User: How does the starting design sit on its target? It is an antibody Fv against the Reverse transcriptase/retrotransposon-derived protein RNase H-like domain-containing protein from Sylvioidea, possibly just one domain.

Target: MSPPTSKKETQAFLGAIRFWKMHIPKYNQIVSPLYLVTRKKNNFHWSPKQQQAFTQIKQEIAHAVALGPVRTGPEVKNVLYSAAGNNGLS

Starting design: VH: QVQLVQSGAEVKKPGSSVKVSCKTSGGNFRAYPYNWVRQAPGQGPEWMGRVIPVFDTANYAQKFQGRITITADKSTSTAYMELSSLTSEDTAIYYCARPEGIASPLILHYWGQGTLVTVSS VL: QSVLTQPPSASGTPGQRVTISCSGSSSKIGGYGVNWYQHLPGTAPKLLMSSDDDRPSGVPARFSGSKSGTSASLAISGLRSEDEADYYCASYDFSSNAFVFGGGTKLTVL

Backbone model:
């Protein structure tokens, strides 16, 4: 998905991803730079802060839907087994 | 290539229950919300609820709270909607629908063919 | 009990421009986008417009959408006989975490 190029596009993106809010840890902290763009009365500005927030929230949504609510997925299981068996990290 | 195929039409008596299935193909079943929408004769569409298989969570429209259950079976890539205590007002075509992608959950792009449920004595 | 209000019918002749309105409260239409569906009886609804004015691939350019305040509009230019269908607007209401729909507009091509 391409980055927003206007306040309107940023608002539309934030509206859509709000659907996932309850599944994303620290959601408000991650998206706060994007909200700032929509509230400014100045011209639209897309800085490295906005780009980082945009990339991070997309990654967190993808991560949440890959792992789900169960904290015993392969990554968690491998960490537990690695701690007990001394076989690398996961 | 994404397809949502629903179970066949049903005729039910008042007071009974119906369970409609929505089998999916051509995508990652667990990742998407599956929504149920019905349309009664002469009426606009009405959202009933959804399930998000990966989170095992469901949300229901207030009107149906208490008599609707929406579930997902990840092993068969099938979503289900069960509606109990049926009345003639529940006669409608029932649709399942999902978004195109996880980045656009508010846009129902893929729809099943519909399941006619007729409630009559 | 449609949450969004549409005119029950609209009509036009081939080649005309027709608009279909969709109105609701600011919590249901503001900021989150309005989607439009074309519905032919006996078939599944087809997504026609998304996010107020985005046209999905495969939808003819003569379909366009707009939004102003608490009102959204679908416009069909160069009206054709195959455009005769039911048209529904839809939005998402975060206060109820629900999709909301208009009552539909039956478009007749004269």
């Amino acid at each position: 998905m391409s980055p927003p190029t206007s306040k309107k596009e940023t608002q539309a993106f934030l509206g859509a991803i709000r659907f996932w809010k309850m599944h994303i840890p620290k959601y408000n902290q991650i998206v706060s730079p994007l909200y700032l763009v929509t509230r400014k009365k100045n011209n639209f500005h897309w800085s490295p802060k906005q780009q980082q927030a945009f990339t991070q929230i997309k990654q967190e949504i993808a991560h949440a839907v890959a792992l789900g609510p169960v904290r015993t997925g392969p990554e968690v299981k491998n960490v537990l087994y690695s701690a007990a068996g001394n076989n690398g990290l996961s | 290539q994404v397809q949502l195929v629903q179970s066949g039409a049903e005729v039910k008596k008042p007071g009974s229950s119906v369970k409609v299935s929505c089998k999916t193909s051509g995508g990652n079943f667990r990742a998407y919300p599956y929504n149920w929408v019905r349309q009664a004769p002469g009426q606009g569409p009405e959202w009933m609820g959804r399930v998000i298989p990966v989170f095992d969570t469901a949300n229901y429209a207030q009107k149906f709270q208490g008599r609707i259950t929406i579930t997902a079976d990840k092993s068969t890539s099938t979503a289900y909607m069960e509606l109990s205590s049926l009345t003639s007002e529940d006669t409608a075509i029932y649709y399942c629908a999902r978004p195109e992608g996880i980045a656009s959950p508010l846009i129902l792009h893929y729809w099943g063919q519909g399941t006619l449920v007729t409630v009559s004595s | 009990q449609s949450v969004l209000t549409q005119p029950p019918s609209a009509s036009g002749t081939p080649g005309q421009r027709v608009t279909i309105s969709c109105s609701g409260s600011s919590s249901k239409i503001g900021g989150y986008g309005v989607n439009w569906y074309q519905h032919l009886p006996g078939t599944a609804p087809k997504l026609l417009m998304s996010s107020d004015d985005d046209r999905p691939s495969g939808v003819p350019a003569r379909f366009s959408g707009s939004k102003s305040g608490t009102s959204a509009s679908l416009a069909i230019s160069g009206l054709r006989s195959e455009d005769e269908a039911d048209y529904y607007c839809a939005s998402y209401d975060f206060s109820s975490n629900a999709f909301v729909f208009g009552g539909g507009t039956k478009l007749t091509v004269l």

Reply: The heavy chain (HC) gathers P33, I52 and P105 around target F19 and W20, with HC F55 and I102 reaching toward target V65. The light chain (LC) lies along target K8, G15, R18 and F19. Numbering is sequential along each chain. All structures and binding effects here are computed, not measured in a laboratory.

User: What does LC G31F do?

Reply: Predicted affinity increases greatly. Glycine only grazes target Q11 and A12, whereas phenylalanine rests against Q11 and Y35, probably covering surface that was left bare. LC Y32 also gains contact with target L14. This variant becomes the best design so far, the base and benchmark for further mutations.

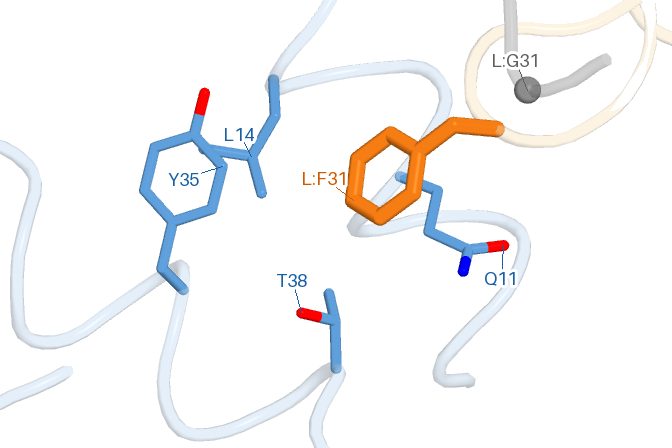
LC G31F near target Q11, L14, Y35 and T38, with the old side chain gray, the new one orange and target residues blue. Dashes in these pictures mark polar contacts in a single prediction; only those that persist from model to model count as bonds in the text.

User: What about HC R30N?

Reply: Computed binding goes down sharply. The CDR-H1 arginine hydrogen-bonds to the backbone of target A66, and with asparagine the complex has no reliable placement. The shorter side chain may be unable to span that gap.

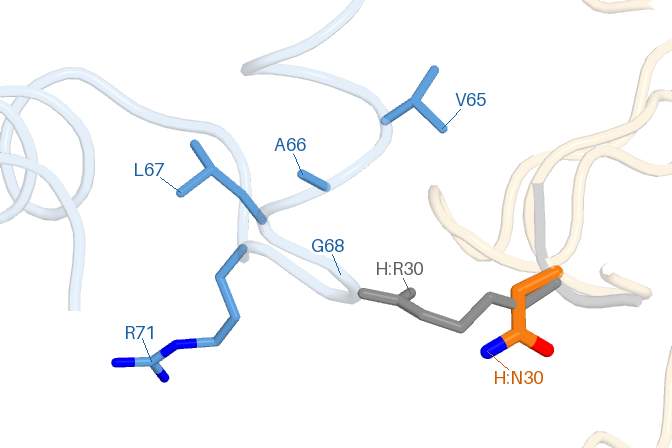
HC R30N near target V65, A66 and L67.

User: And HC F55Y?

Reply: It is predicted to be very harmful. This CDR-H2 phenylalanine nestles among target W20, H23, A64 and G68, while the variant's binding mode is uncertain. The site may lack room or a polar partner for the hydroxyl.

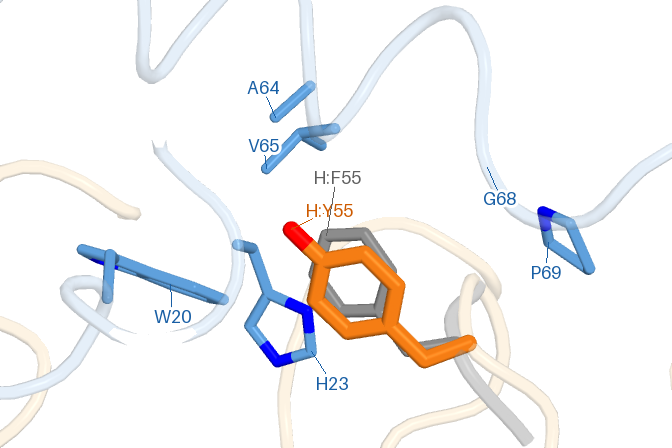
HC F55Y, overlaid on the earlier pose, near target W20, H23, A64 and G68.

User: How does LC F31Y fare?

Reply: Predicted binding is reduced. Tyrosine keeps target Q11 but loses Y35, and the backbone hydrogen bond from LC S51 to target K8 disappears. A polar tip seems to suit this spot less well, so phenylalanine stays.

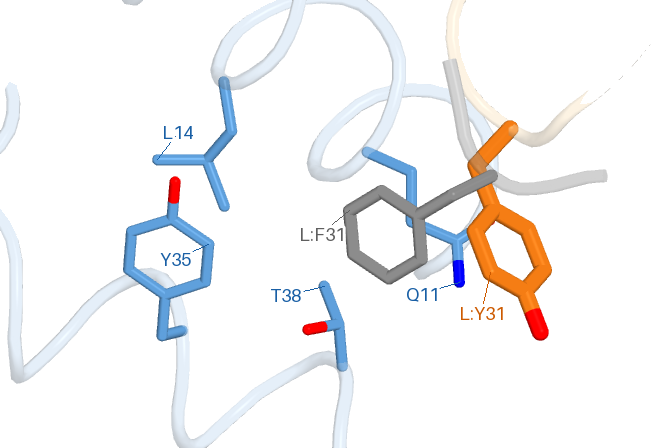
LC F31Y near target Q11 and Y35.

User: What happens with LC Y32D?

Reply: It is expected to reduce affinity. Tyrosine lies against target L14 and G15 and hydrogen-bonds to R18; aspartate merely brushes G15. It forms no salt bridge with R18, and is probably too short and polar to replace the ring.

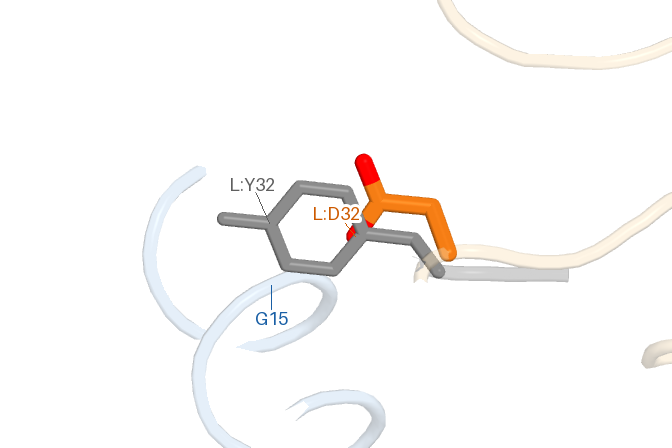
LC Y32D beside target G15, with the old binder overlaid on the new pose.

User: What about HC G101N with LC F94Y?

Reply: Predicted affinity decreases. HC position 101 has no lasting target contact either way. LC Y94 keeps phenylalanine's contacts with target G15, R18 and F19 and adds hydrogen bonds to the G15 and F19 backbone, but LC F31 loses target Q11 and LC Y32 loses L14. Replacing glycine might strain CDR-H3, though the two effects cannot be separated.

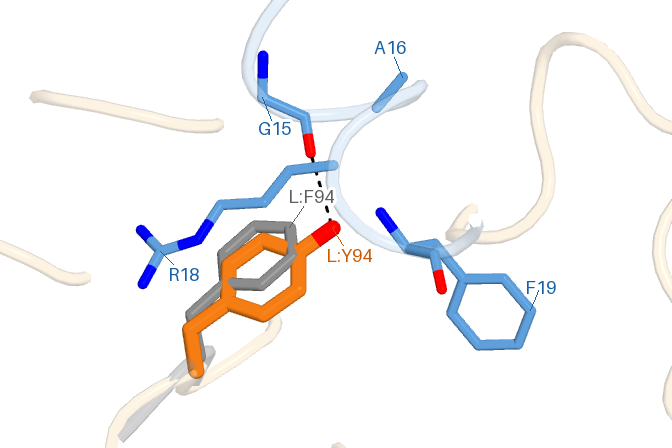
LC F94Y near target G15, R18 and F19, with the old binder overlaid on the new pose.

User: And HC I52T with LC F94V?

Reply: Predicted binding is greatly reduced. HC I52 normally touches target F19 and W20, and LC F94 covers G15, R18 and F19. The variant cannot be placed with confidence. Both mutations remove hydrophobic bulk around target F19, and either could be responsible.

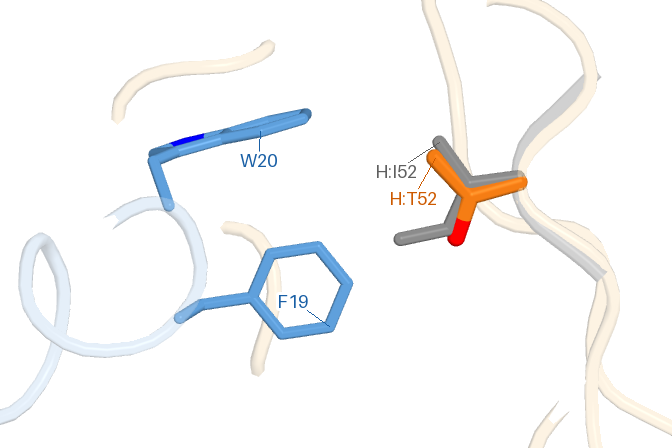
HC I52T near target F19 and W20.

User: How do HC V54I and LC F94E do together?

Reply: Computed binding goes down a long way. Isoleucine firms up valine's faint contact with target V65 and G68. Glutamate forms a salt bridge with target R18 but gives up G15 and F19. An exposed charge pair may be poor compensation for aromatic packing, although neither mutation is isolated.

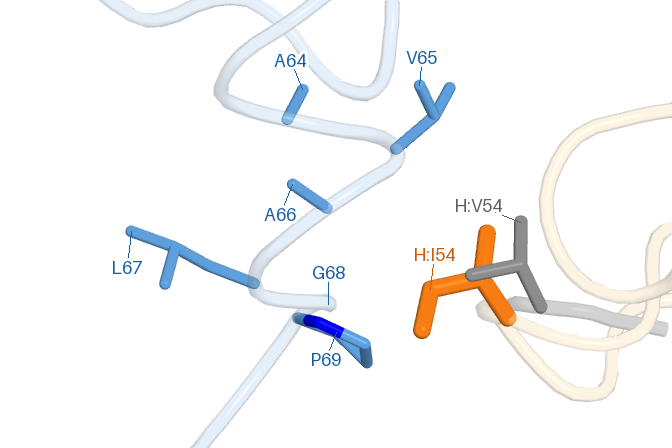
HC V54I near target V65, G68 and P69.

User: What about HC R50L with LC Y92F?

Reply: The pair is expected to reduce affinity severely. Both original residues lean on target F19, and no dependable pose emerges without them. Each mutation removes a polar group that might help organize the surrounding loops, but the cause is unresolved.

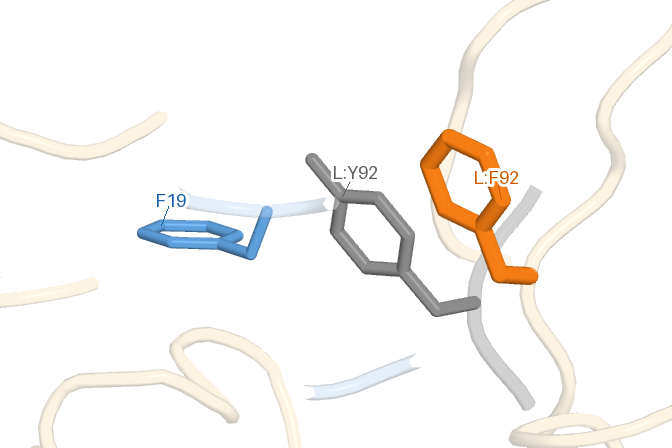
LC Y92F, overlaid on the earlier pose, beside target F19.

User: And HC L106W with LC F31H?

Reply: Predicted affinity decreases steeply. HC L106 fits against target G15 and F19, and LC F31 against Q11 and Y35; the variant's position is unclear. Tryptophan may crowd the target helix, histidine may be too polar, or both.

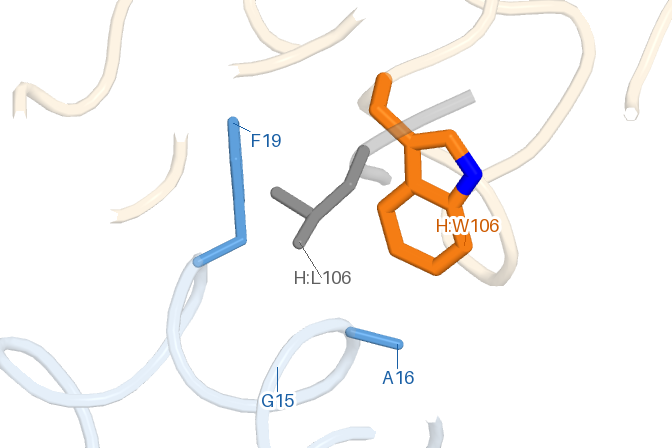
HC L106W near target G15, A16 and F19.

User: What does HC P33I do?

Reply: It is predicted to do considerable harm. Isoleucine still touches target F19 and W20, as proline does, but HC R30 loses its hydrogen bond to target A66. Proline's rigid ring may hold CDR-H1 in the shape that bond requires.

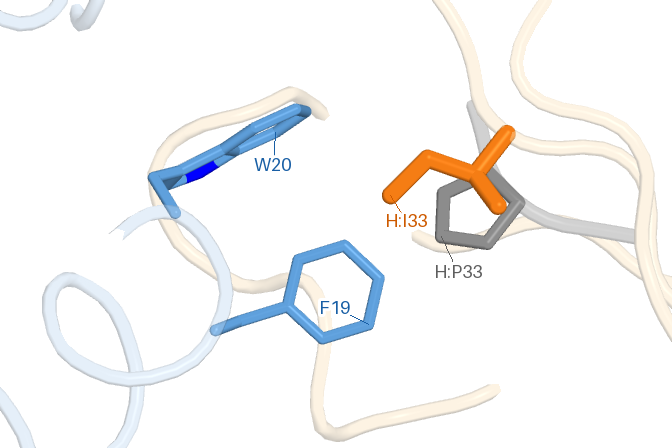
HC P33I near target F19 and W20.

User: What about HC A103Y with HC H109Y?

Reply: Predicted binding is improved. Alanine touches only target M1, while HC Y103 also reaches K58, I61 and G88 and hydrogen-bonds to the K58 backbone. Neighboring HC I102 trades packing against target W20 for I61 and A62. HC position 109 has no persistent target contact before or after, so the ring at 103 is the likelier contributor, though it is not tested alone. Both mutations carry forward in the best design so far.

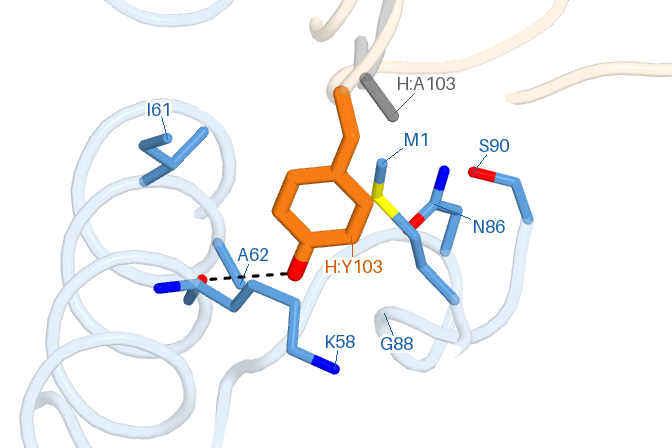
HC A103Y near target M1, K58, I61 and G88.

User: And HC I107T with LC F94Y?

Reply: Computed binding goes up, and both mutations are kept. HC position 107 makes no stable target contact with either side chain. LC Y94 retains packing on target R18 and F19 and adds hydrogen bonds to the backbone of G15, A16 and F19. Meanwhile LC Y32 loses its hydrogen bond to target R18, and LC D53 its salt bridge to target K8. The new bonds plausibly help, but LC F94Y also appears in the unfavorable pair with HC G101N, so the partner mutation or background matters.

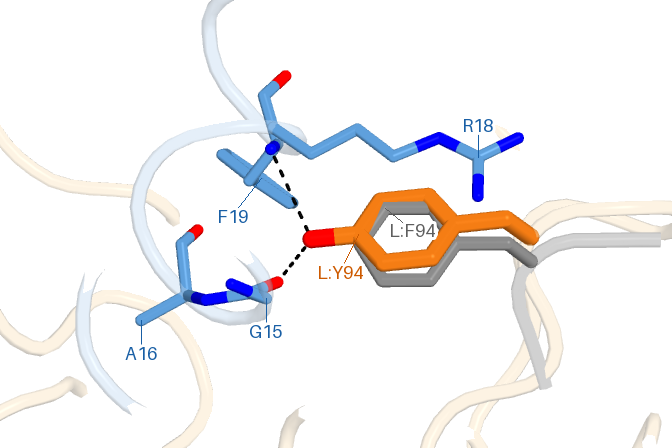
LC F94Y near target G15, A16, R18 and F19.

User: How about HC F55L with LC Y32F?

Reply: Predicted binding is much reduced. HC F55 now spans target W20, H23, A64, V65, G68 and P69, and LC Y32 covers G15 and A16. The variant has no trustworthy pose. Leucine may underfill the ring's site, but the lost LC hydroxyl could also matter.

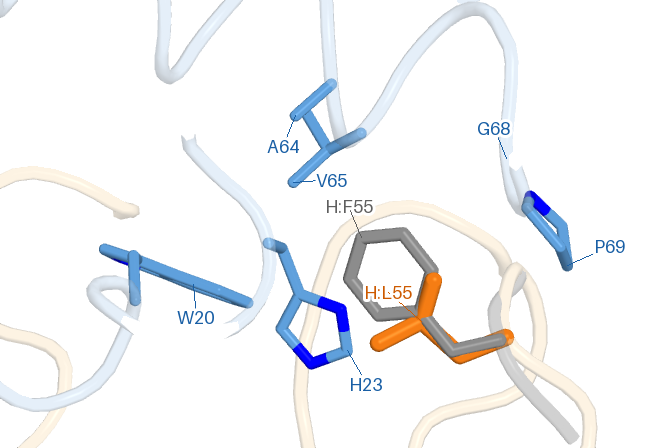
HC F55L, overlaid on the earlier pose, near target W20, H23, V65 and P69.

User: What does LC F31L do?

Reply: Predicted binding is essentially unchanged. Leucine keeps target Q11 and exchanges Y35 for G15. Alongside the glycine and tyrosine results, this suggests that nonpolar bulk matters here more than aromaticity or the Y35 contact itself. The best design so far keeps phenylalanine.

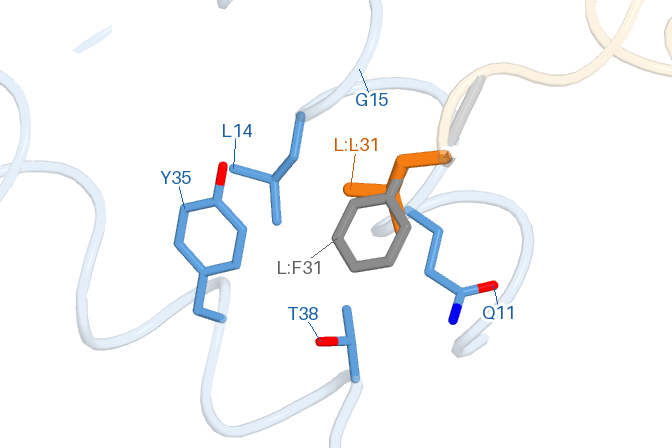
LC F31L near target Q11, G15 and Y35.

User: What about HC Y32L with HC V54M?

Reply: Computed binding goes down markedly. Leucine cannot make tyrosine's hydrogen bond to the target G88 backbone, and HC R30 loses its bond to target A66. Methionine keeps valine's contact with target V65 and adds G68. The lost backbone anchors probably outweigh that gain, though either mutation could contribute.

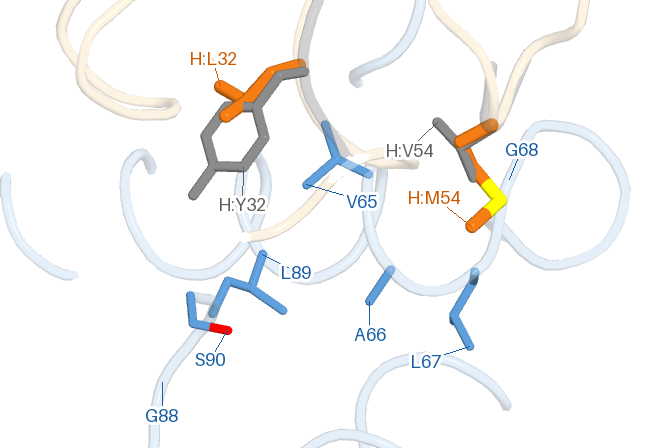
HC V54M and HC Y32L near target V65, A66, G68 and G88.

User: And HC E100D with LC Y92S?

Reply: Predicted affinity decreases substantially. HC E100 has no consistent target contact, LC Y92 rests on target F19, and the variant's placement is uncertain. Serine removes a ring beside F19, but the shorter acid might also disturb CDR-H3.

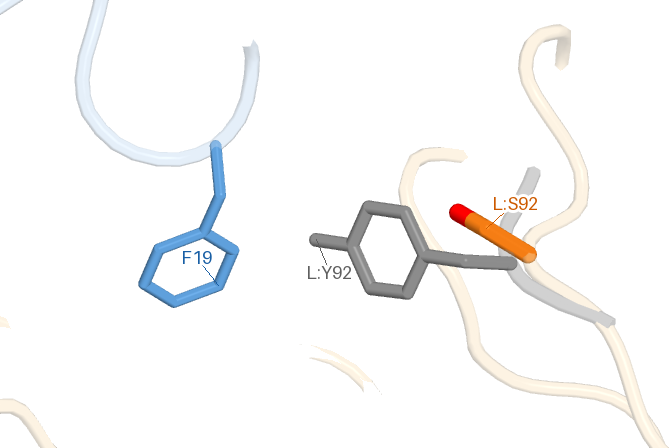
LC Y92S, overlaid on the earlier pose, beside target F19.

User: Which design comes out best overall?

Reply: It is the one carrying LC G31F and F94Y with HC A103Y, I107T and H109Y. Its predicted affinity is far above the starting design's, and its interface is modelled with confidence.

Final design: VH: QVQLVQSGAEVKKPGSSVKVSCKTSGGNFRAYPYNWVRQAPGQGPEWMGRVIPVFDTANYAQKFQGRITITADKSTSTAYMELSSLTSEDTAIYYCARPEGIYSPLTLYYWGQGTLVTVSS VL: QSVLTQPPSASGTPGQRVTISCSGSSSKIGFYGVNWYQHLPGTAPKLLMSSDDDRPSGVPARFSGSKSGTSASLAISGLRSEDEADYYCASYDYSSNAFVFGGGTKLTVL

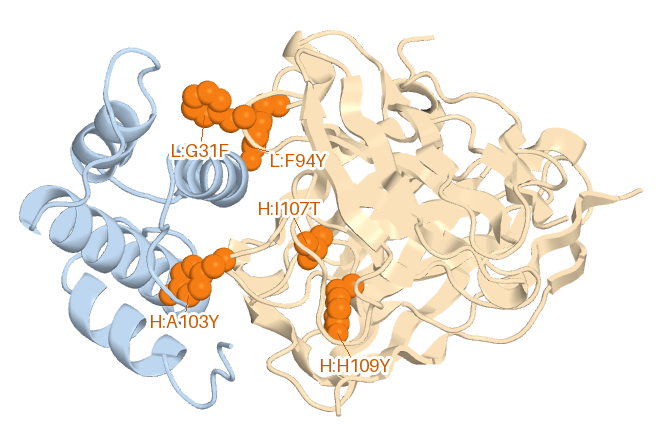
The final complex, with the target pale blue, the binder pale orange and side chains that differ from the start as orange spheres.

User: What does this target want from a binder?

Reply: The predictions favor a close, largely hydrophobic enclosure of target F19 and W20, supplied here by HC P33, R50, I52, P105 and L106 and LC Y92. Beside it, they favor phenylalanine at HC 55, tyrosine at LC 32, and phenylalanine or leucine at LC 31, against target Q11.

They also favor side chains long enough to hydrogen-bond to the target backbone: HC R30 to A66, HC Y32 to G88, HC Y103 to K58, and LC Y94 to G15, A16 and F19. The evidence for those three tyrosines comes only from paired mutations.

The predictions argue against adding a hydroxyl at HC 55 or LC 31, shortening HC R30, replacing HC P33 with isoleucine, or trading the LC Y32 ring for an acid. Less certainly, they disfavor shrinking or overfilling the enclosure around target F19.